Changing a nanobody against an Htaa domain-containing protein

The target is an Htaa domain-containing protein from Microbacterium: MIDVMDDSGDRAALRGPEMVSGLYWAVRESFVGYVAGTPDGQVFGDDGAETDGQGTFRFPLVATEHHGARWRIRFEGTVRFLAHGGMLNVTLASPVLDLDAEKGSLYVAVGDREVAILDVTPAAPVEVDGGWRVFPPLAAQLTPAGSALFGDVYAAGEPFAPLQVALPADAGTA

The starting binder is a nanobody, numbered sequentially along its chain: DVQLVESGGGLVQPGGSLRLSCAASESNLKVDVMAWYRQGPGEQRELVAVIIAMSNVHYADSVKGRFTISRDNAKNMVYLLMSNLRPEDTAVYYCNRLGDGPWGQGTQVTVSS

Structure prediction before any mutation:
Amino acid sequence: MIDVMDDSGDRAALRGPEMVSGLYWAVRESFVGYVAGTPDGQVFGDDGAETDGQGTFRFPLVATEHHGARWRIRFEGTVRFLAHGGMLNVTLASPVLDLDAEKGSLYVAVGDREVAILDVTPAAPVEVDGGWRVFPPLAAQLTPAGSALFGDVYAAGEPFAPLQVALPADAGTA
Amino acid sequence: DVQLVESGGGLVQPGGSLRLSCAASESNLKVDVMAWYRQGPGEQRELVAVIIAMSNVHYADSVKGRFTISRDNAKNMVYLLMSNLRPEDTAVYYCNRLGDGPWGQGTQVTVSS
Repeated sequence: MIDVMDDSGDRAALRGPEMVSGLYWAVRESFVGYVAGTPDGQVFGDDGAETDGQGTFRFPLVATEHHGARWRIRFEGTVRFLAHGGMLNVTLASPVLDLDAEKGSLYVAVGDREVAILDVTPAAPVEVDGGWRVFPPLAAQLTPAGSALFGDVYAAGEPFAPLQVALPADAGTA
Repeated sequence: DVQLVESGGGLVQPGGSLRLSCAASESNLKVDVMAWYRQGPGEQRELVAVIIAMSNVHYADSVKGRFTISRDNAKNMVYLLMSNLRPEDTAVYYCNRLGDGPWGQGTQVTVSS
């Protein structure tokens, strides 16, 4: 991010805040609202994940691989949902987004395994001035494994919140 | 597809301010990557501002420091606050999800002394 205004045109005074890389994801509004509205409910980020207090979580970017239409993007952080004395206990950790021209998946870590919890409709990112690539919102639907992760409350194929991803333009090797 | 309606444009003098609004009839804008674009006379449509979530924003260099994109999730609205307007900001302004079409009618902003 570059530009400026003193006698050399100092860019610091003309800059707004820089875009922040990561996966921005609301999960599913009805689920998040249910847990937050439950008397003992807790919704929080951990291991670098943040919440904006408005229902969106940010998972920090770790690594990007990019070849043609293929993207594999790793994030860190954990978002946790707890309620009913621990009987509701959903953990979304270390997401990985894997896209090609025809399909995509979002994985989360469960123990030592990566589990595909969402089917994702791929799209190419848009280059944004100032050295960023931003994906259009990526539509997402729950997989059977995702349904199980959420306690079988939502059927496979159920829409979840679209994924929002921002990357520095130099992320990944072509 | 989502219908987005832009409003808030008008005629203002240089140095003036306007707030543009973007409303959706059927989509939940708070989960989308939203953007404002503009197209001046005889020009290509250009990206003006992008917002991810509540506050992860980016601006074109030509408007940085003068324009602010924001959203109000309770009202399902996205805004563009334009300050210190200049004649070169004259354009039709459009909102849309980033990388998406089709486009609405837009809202005309005219900055003229």

All structures and binding outcomes here are computed predictions, not measurements.

Trial 1 changes the binder's CDR1 loop: K to Y at position 30 and D to I at position 32. K30 forms a salt bridge with target E29, and D32 rests against target P137. Is predicted binding weaker or stronger?

Result: Weaker, so the starting design remains the baseline, our best so far. The variant has no reliable pose. Losing the charge pair may matter, but the two changes cannot be separated.

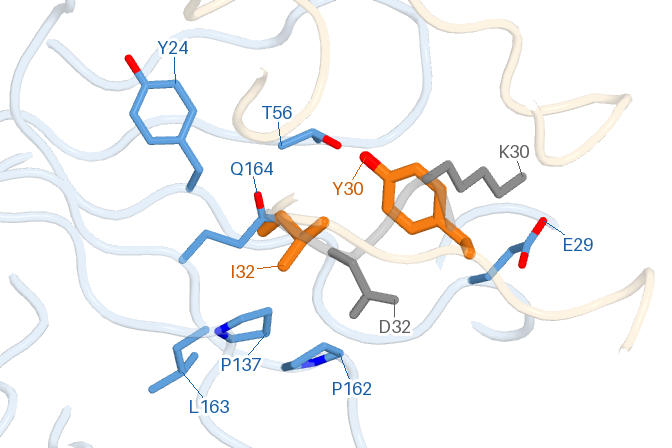
K to Y at 30 and D to I at 32, overlaid on the earlier pose near target E29 and P137, with old side chains grey, new ones orange and target residues blue. Each close-up shows one of several predicted models, with close polar atoms joined by dashes; some don't hold up in repeat predictions, and the text doesn't count them.

Trial 2 changes M to F at position 54 in CDR2, where methionine touches target Q54. May I ask whether this is bad news for predicted binding?

Result: No, it is very good news, and F54 enters the baseline. The pose shifts, and the ring settles against target Y24, E50, T51, D52, T56, F57 and R58. A flat, rigid side chain probably fills this partly aromatic site better than a flexible one.

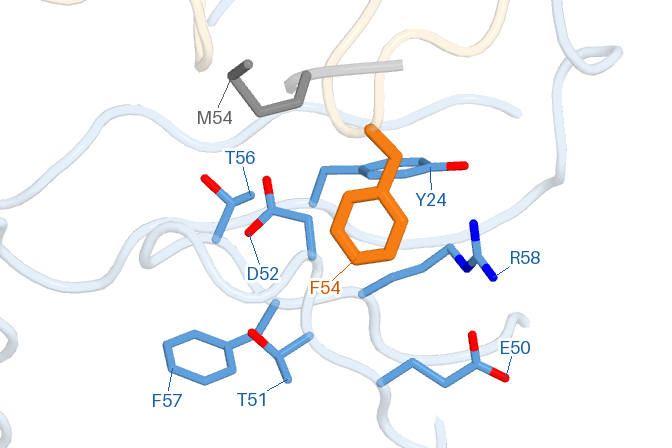
M to F at 54, with target Y24, D52, F57 and R58.

Trial 3 changes A to S at position 53 and F to I at position 54. A53 touches target Y24 and makes a backbone hydrogen bond to target Q164, while F54 occupies the site just described. Do the predictions favour this pair or disfavour it?

Result: They strongly disfavour it, and the baseline stands. No dependable pose emerges. Branched isoleucine may be a poor substitute for the ring, though serine could share the blame.

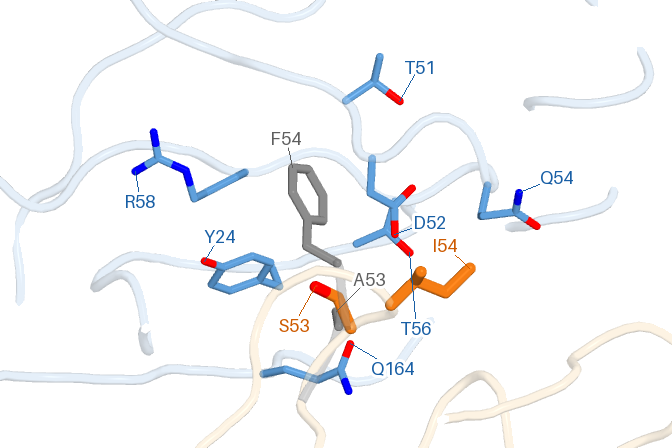
F to I at 54 and A to S at 53, with target Y24, T56 and Q164.

Trial 4 changes N to F at position 56 and, in CDR3, R to M at position 97. N56 lies against target E18 and M19, hydrogen bonding to the E18 backbone; R97 only grazes target P137. Is the variant predicted to outperform the baseline?

Result: No, it falls far short and is dropped. Its placement is uncertain. Phenylalanine cannot replace asparagine's side-chain hydrogen bond, which is one possible cause.

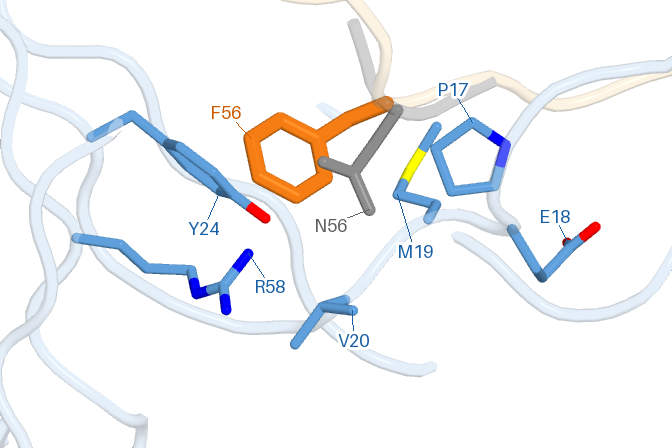
N to F at 56, overlaid on the earlier pose near target E18 and M19.

Trial 5 changes F to L at position 54 and H to R at position 58. F54 holds the Y24 site. H58 touches target M19, V128, G130 and W132 and hydrogen bonds to E18 and the D129 backbone. How would you describe the predicted impact on binding?

Result: Negative, so neither change is kept. Binder R58 gains a salt bridge with target D129, but L54 touches only target Q54. The new charge pair apparently cannot repay the lost packing.

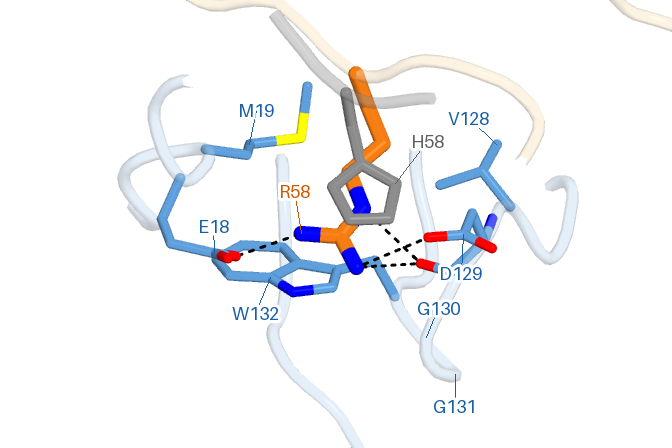
H to R at 58, with target M19, V128, D129 and W132.

Trial 6 changes F to K at position 54, in the Y24 site, and R to F at position 97, at the fringe of target P137. Should we expect weaker or stronger binding?

Result: Much weaker, and the baseline holds. No convincing pose is found. A flexible, charged lysine seems ill suited to replacing the ring, although its effect is not isolated.

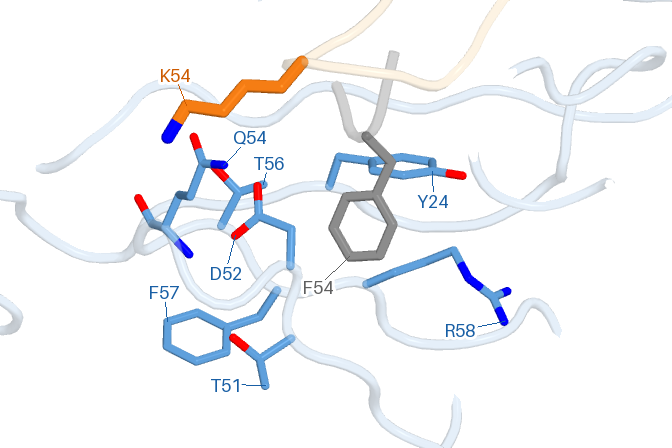
F to K at 54, with target Y24, D52 and R58.

Trial 7 changes K to R at position 30 and V to T at position 57. In this baseline, K30 hydrogen bonds to the backbone of target Q54. V57 touches target G16 and pairs its backbone with P17 and M19. Is this bad news for predicted binding?

Result: No, it is good news, and both changes carry forward. R30 forms a salt bridge with target E29 and a hydrogen bond to target T56. T57 keeps the backbone pairing and adds a hydrogen bond to P17's backbone. Each new side chain resembles the old but offers more hydrogen bonding, so either could be helping.

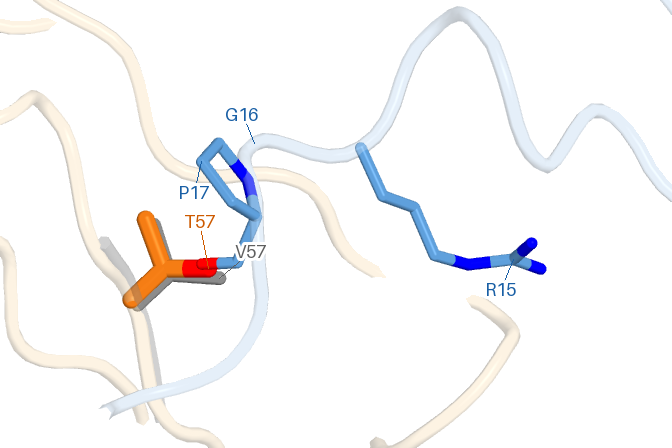
V to T at 57, with target R15, G16 and P17.

Trial 8 changes F to M at position 54, in the Y24 site, and Y to W at position 59, which scarcely reaches target D129. Is binding predicted to be favoured or disfavoured?

Result: Heavily disfavoured, and we keep the baseline. M54 reaches much of the site but misses target E50 and F57, while W59 stays peripheral. As in trial 2, methionine seems to fill the space less well.

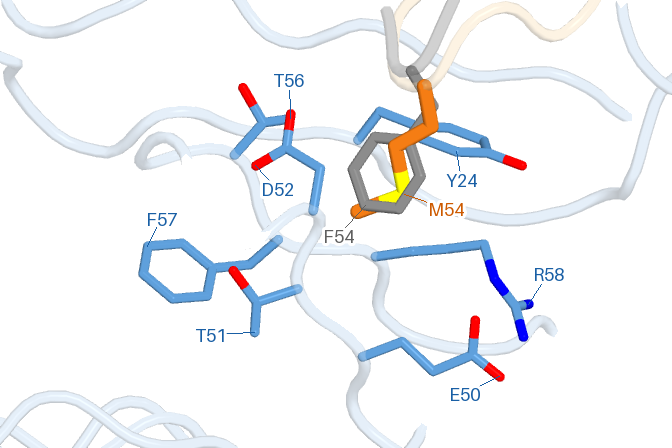
F to M at 54, with target Y24, E50 and F57.

Trial 9 changes L to N at position 98 in CDR3, where leucine lies on target V126 and V134. Does the variant outperform the baseline in predicted binding?

Result: No, it badly underperforms, so L98 stays. N98 leaves both valines and touches target P137 instead. This lone change suggests that the valine patch needs a nonpolar partner.

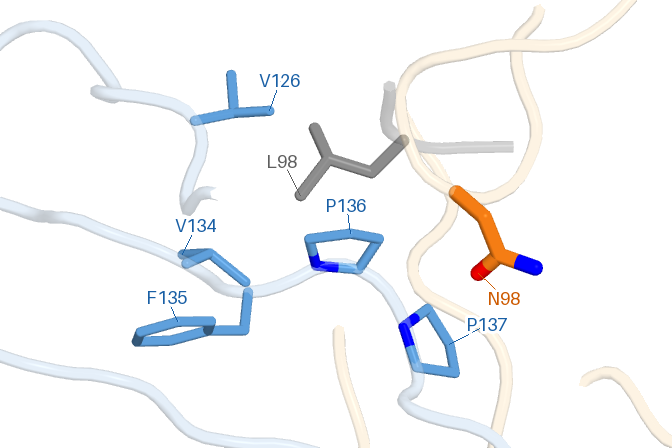
L to N at 98, with target V126, V134 and P137.

Trial 10 changes only F to N at position 54, where the ring lies against target Y24 and its neighbours. What impact on binding would you predict?

Result: Strongly negative, most likely, and F54 stays. N54 hydrogen bonds to target D52 and touches target Q54, but the broad packing is gone. A polar contact seems a poor trade for it.

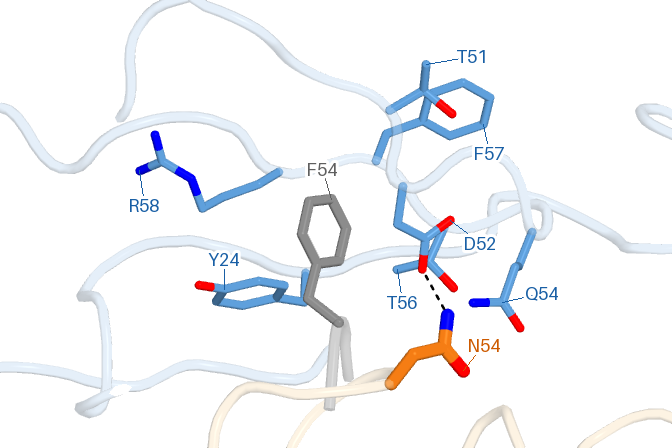
F to N at 54, with target Y24, D52 and Q54.

Trial 11 changes V to S at position 33 and L to E at position 98. V33 contacts target P137 and Q164, and L98 covers the two target valines. Weaker or stronger, by prediction?

Result: Far weaker, leaving the baseline as it is. The binder cannot be placed with confidence. Both changes turn nonpolar contacts polar, and a charge against valines is probably costly.

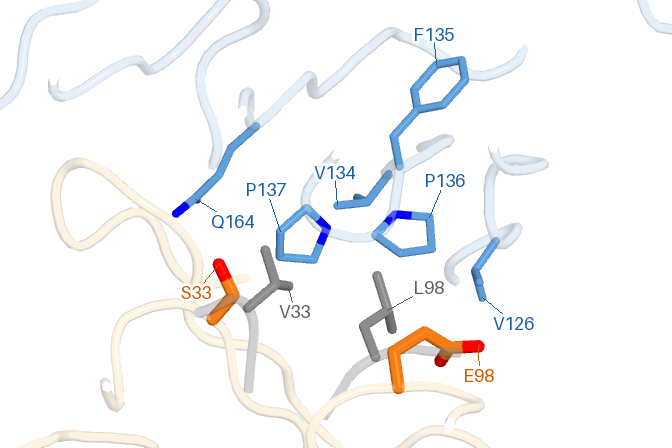
L to E at 98 and V to S at 33, overlaid on the earlier pose near target V126, V134 and P137.

Trial 12 changes S to D at position 55 and H to N at position 58. S55 brushes target G16 and P17. H58 touches target M19, V128, G130 and W132 and bonds to the D129 backbone. Would you expect bad news for binding?

Result: No, the prediction improves, and both changes join the baseline. D55 remains marginal. N58 keeps only V128 and the D129 hydrogen bond, while binder D61 now touches D129. These contacts do not explain the gain.

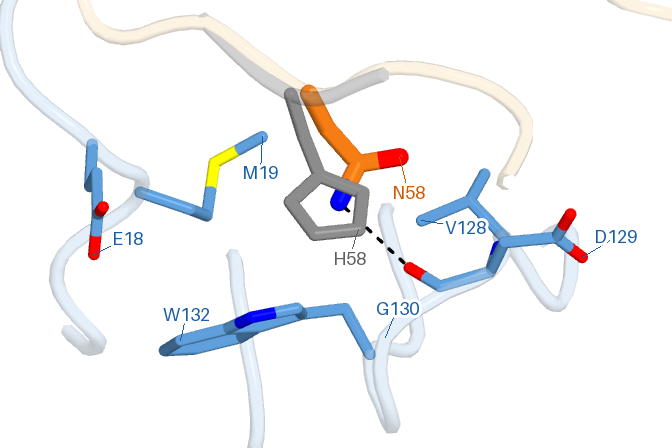
H to N at 58, with target M19, V128, D129 and W132.

Trial 13 changes F to G at position 54, removing the side chain from the Y24 site. Does that favour or disfavour predicted binding?

Result: It greatly disfavours it, and the change is discarded. G54 merely skims target P17, and binder N56 and T57 each lose a contact. The ring may also steady the surrounding loop.

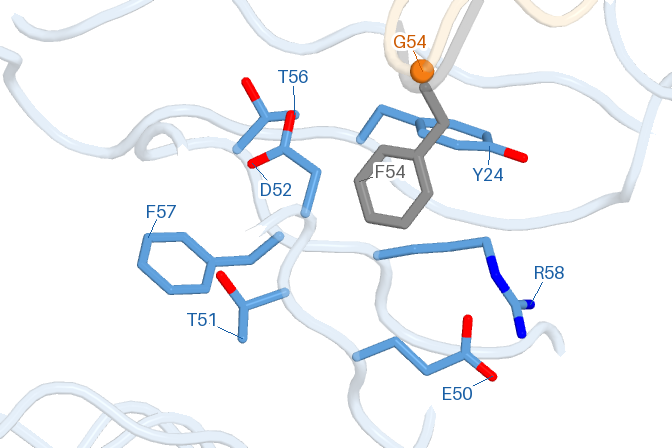
F to G at 54, with target Y24, T56 and F57.

Trial 14 changes N to D at position 28 and F to L at position 54. N28 hydrogen bonds to target E29, and F54 fills the Y24 site. Is this variant expected to bind better than the baseline?

Result: No, far worse, and it is set aside. D28 puts a negative charge beside E29, and L54 reaches only target Y24, D52 and T56. Repulsion and reduced packing could both contribute.

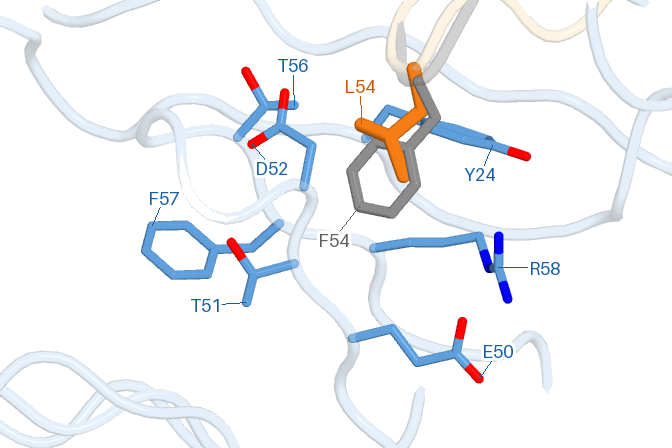
F to L at 54, with target Y24, D52 and T56.

Trial 15 changes I to V at position 52 and L to R at position 98. I52 rests on target M19 and Y24, and L98 on target V126 and V134. How would you describe the predicted effect?

Result: Sharply negative, so the baseline stays. There is no trustworthy pose to inspect. Valine may reach too little, and charged arginine may suit the valine patch poorly.

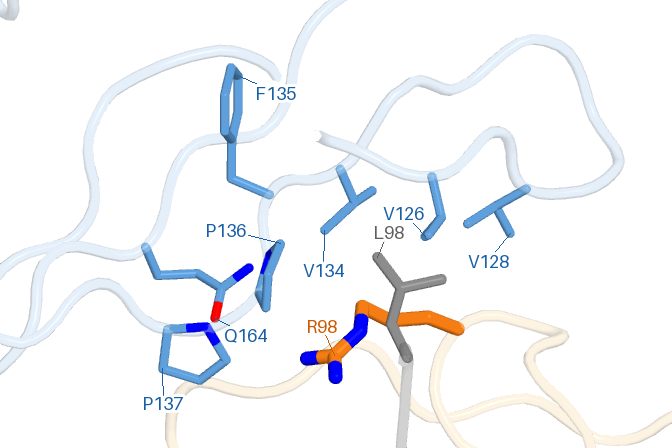
L to R at 98, with target V126 and V134.

Trial 16 changes D to N at position 55, which hardly meets target G16 and P17, and L to Y at position 98, on the target's valine pair. Is modelled binding weaker or stronger?

Result: Weaker, and neither change survives. N55 stays marginal. Y98 keeps both valines, adds target F135 and P136, and hydrogen bonds to the V134 backbone, but binder V31 loses target P162. The larger ring may displace the binder, or the lost charge at 55 may matter; added contacts do not guarantee improvement.

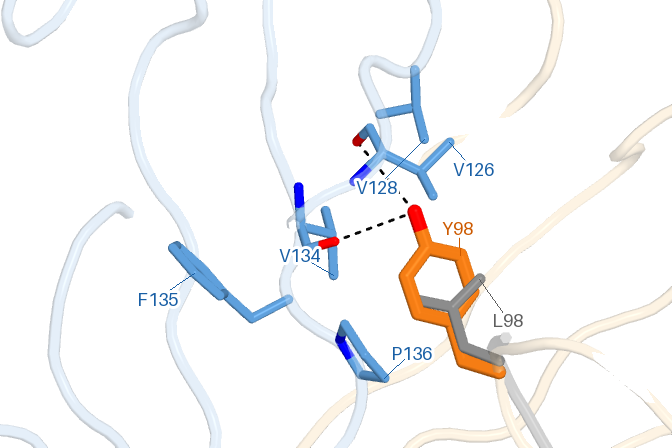
L to Y at 98, with target V126, V134, F135 and P136.

Trial 17 changes V to L at position 31 and N to T at position 58. V31 touches target P162 and makes a backbone hydrogen bond to Q164. N58 touches target V128 and bonds to the D129 backbone. Is this bad news for predicted binding?

Result: No, it is good news, and both are kept. L31 retains valine's contacts. T58 gives up the hydrogen bond but lies against target M19, V128 and W132. Its methyl group may suit that nonpolar patch, though leucine could also contribute.

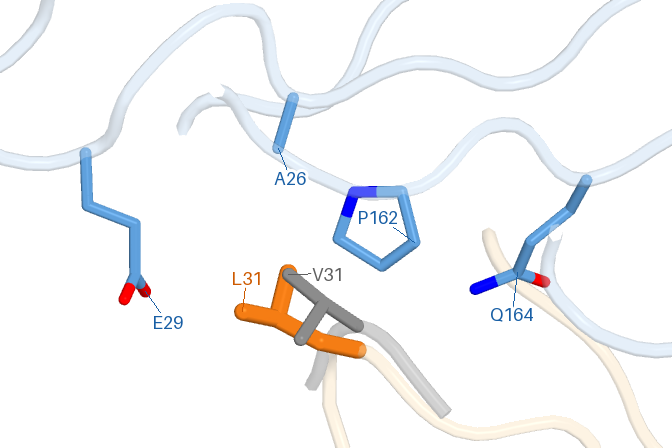
V to L at 31, with target P162 and Q164.

This design is the best overall, predicted to bind far better than the start and with a confidently modelled interface. It carries the changes R30, L31, F54, D55, T57 and T58: DVQLVESGGGLVQPGGSLRLSCAASESNLRLDVMAWYRQGPGEQRELVAVIIAFDNTTYADSVKGRFTISRDNAKNMVYLLMSNLRPEDTAVYYCNRLGDGPWGQGTQVTVSS

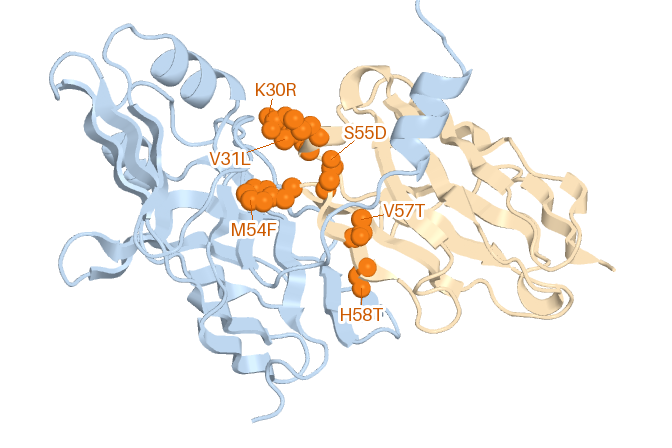
The whole final complex, with the target pale blue, the binder pale orange and side chains that differ from the start as orange spheres.

What does this target want? The predictions favour, above all, phenylalanine at binder position 54, against target Y24 and F57, and leucine at 98, on target V126 and V134. Smaller, flexible or polar replacements at 54 all accompany losses, as do polar, charged or bulkier ones at 98.

The remaining preferences rest on paired changes and are less certain. Near target E29, the predictions favour arginine at binder position 30 and neutral asparagine at 28, avoiding a negative charge. Along target P17 to M19, they favour the hydrogen-bonding N56 and T57. Compact T58 suits the target's M19, V128 and W132, while the binder's nonpolar L31, V33, I52 and A53 complete the packing. Above all, avoid trading a well-fitted nonpolar contact for a lone hydrogen bond or salt bridge.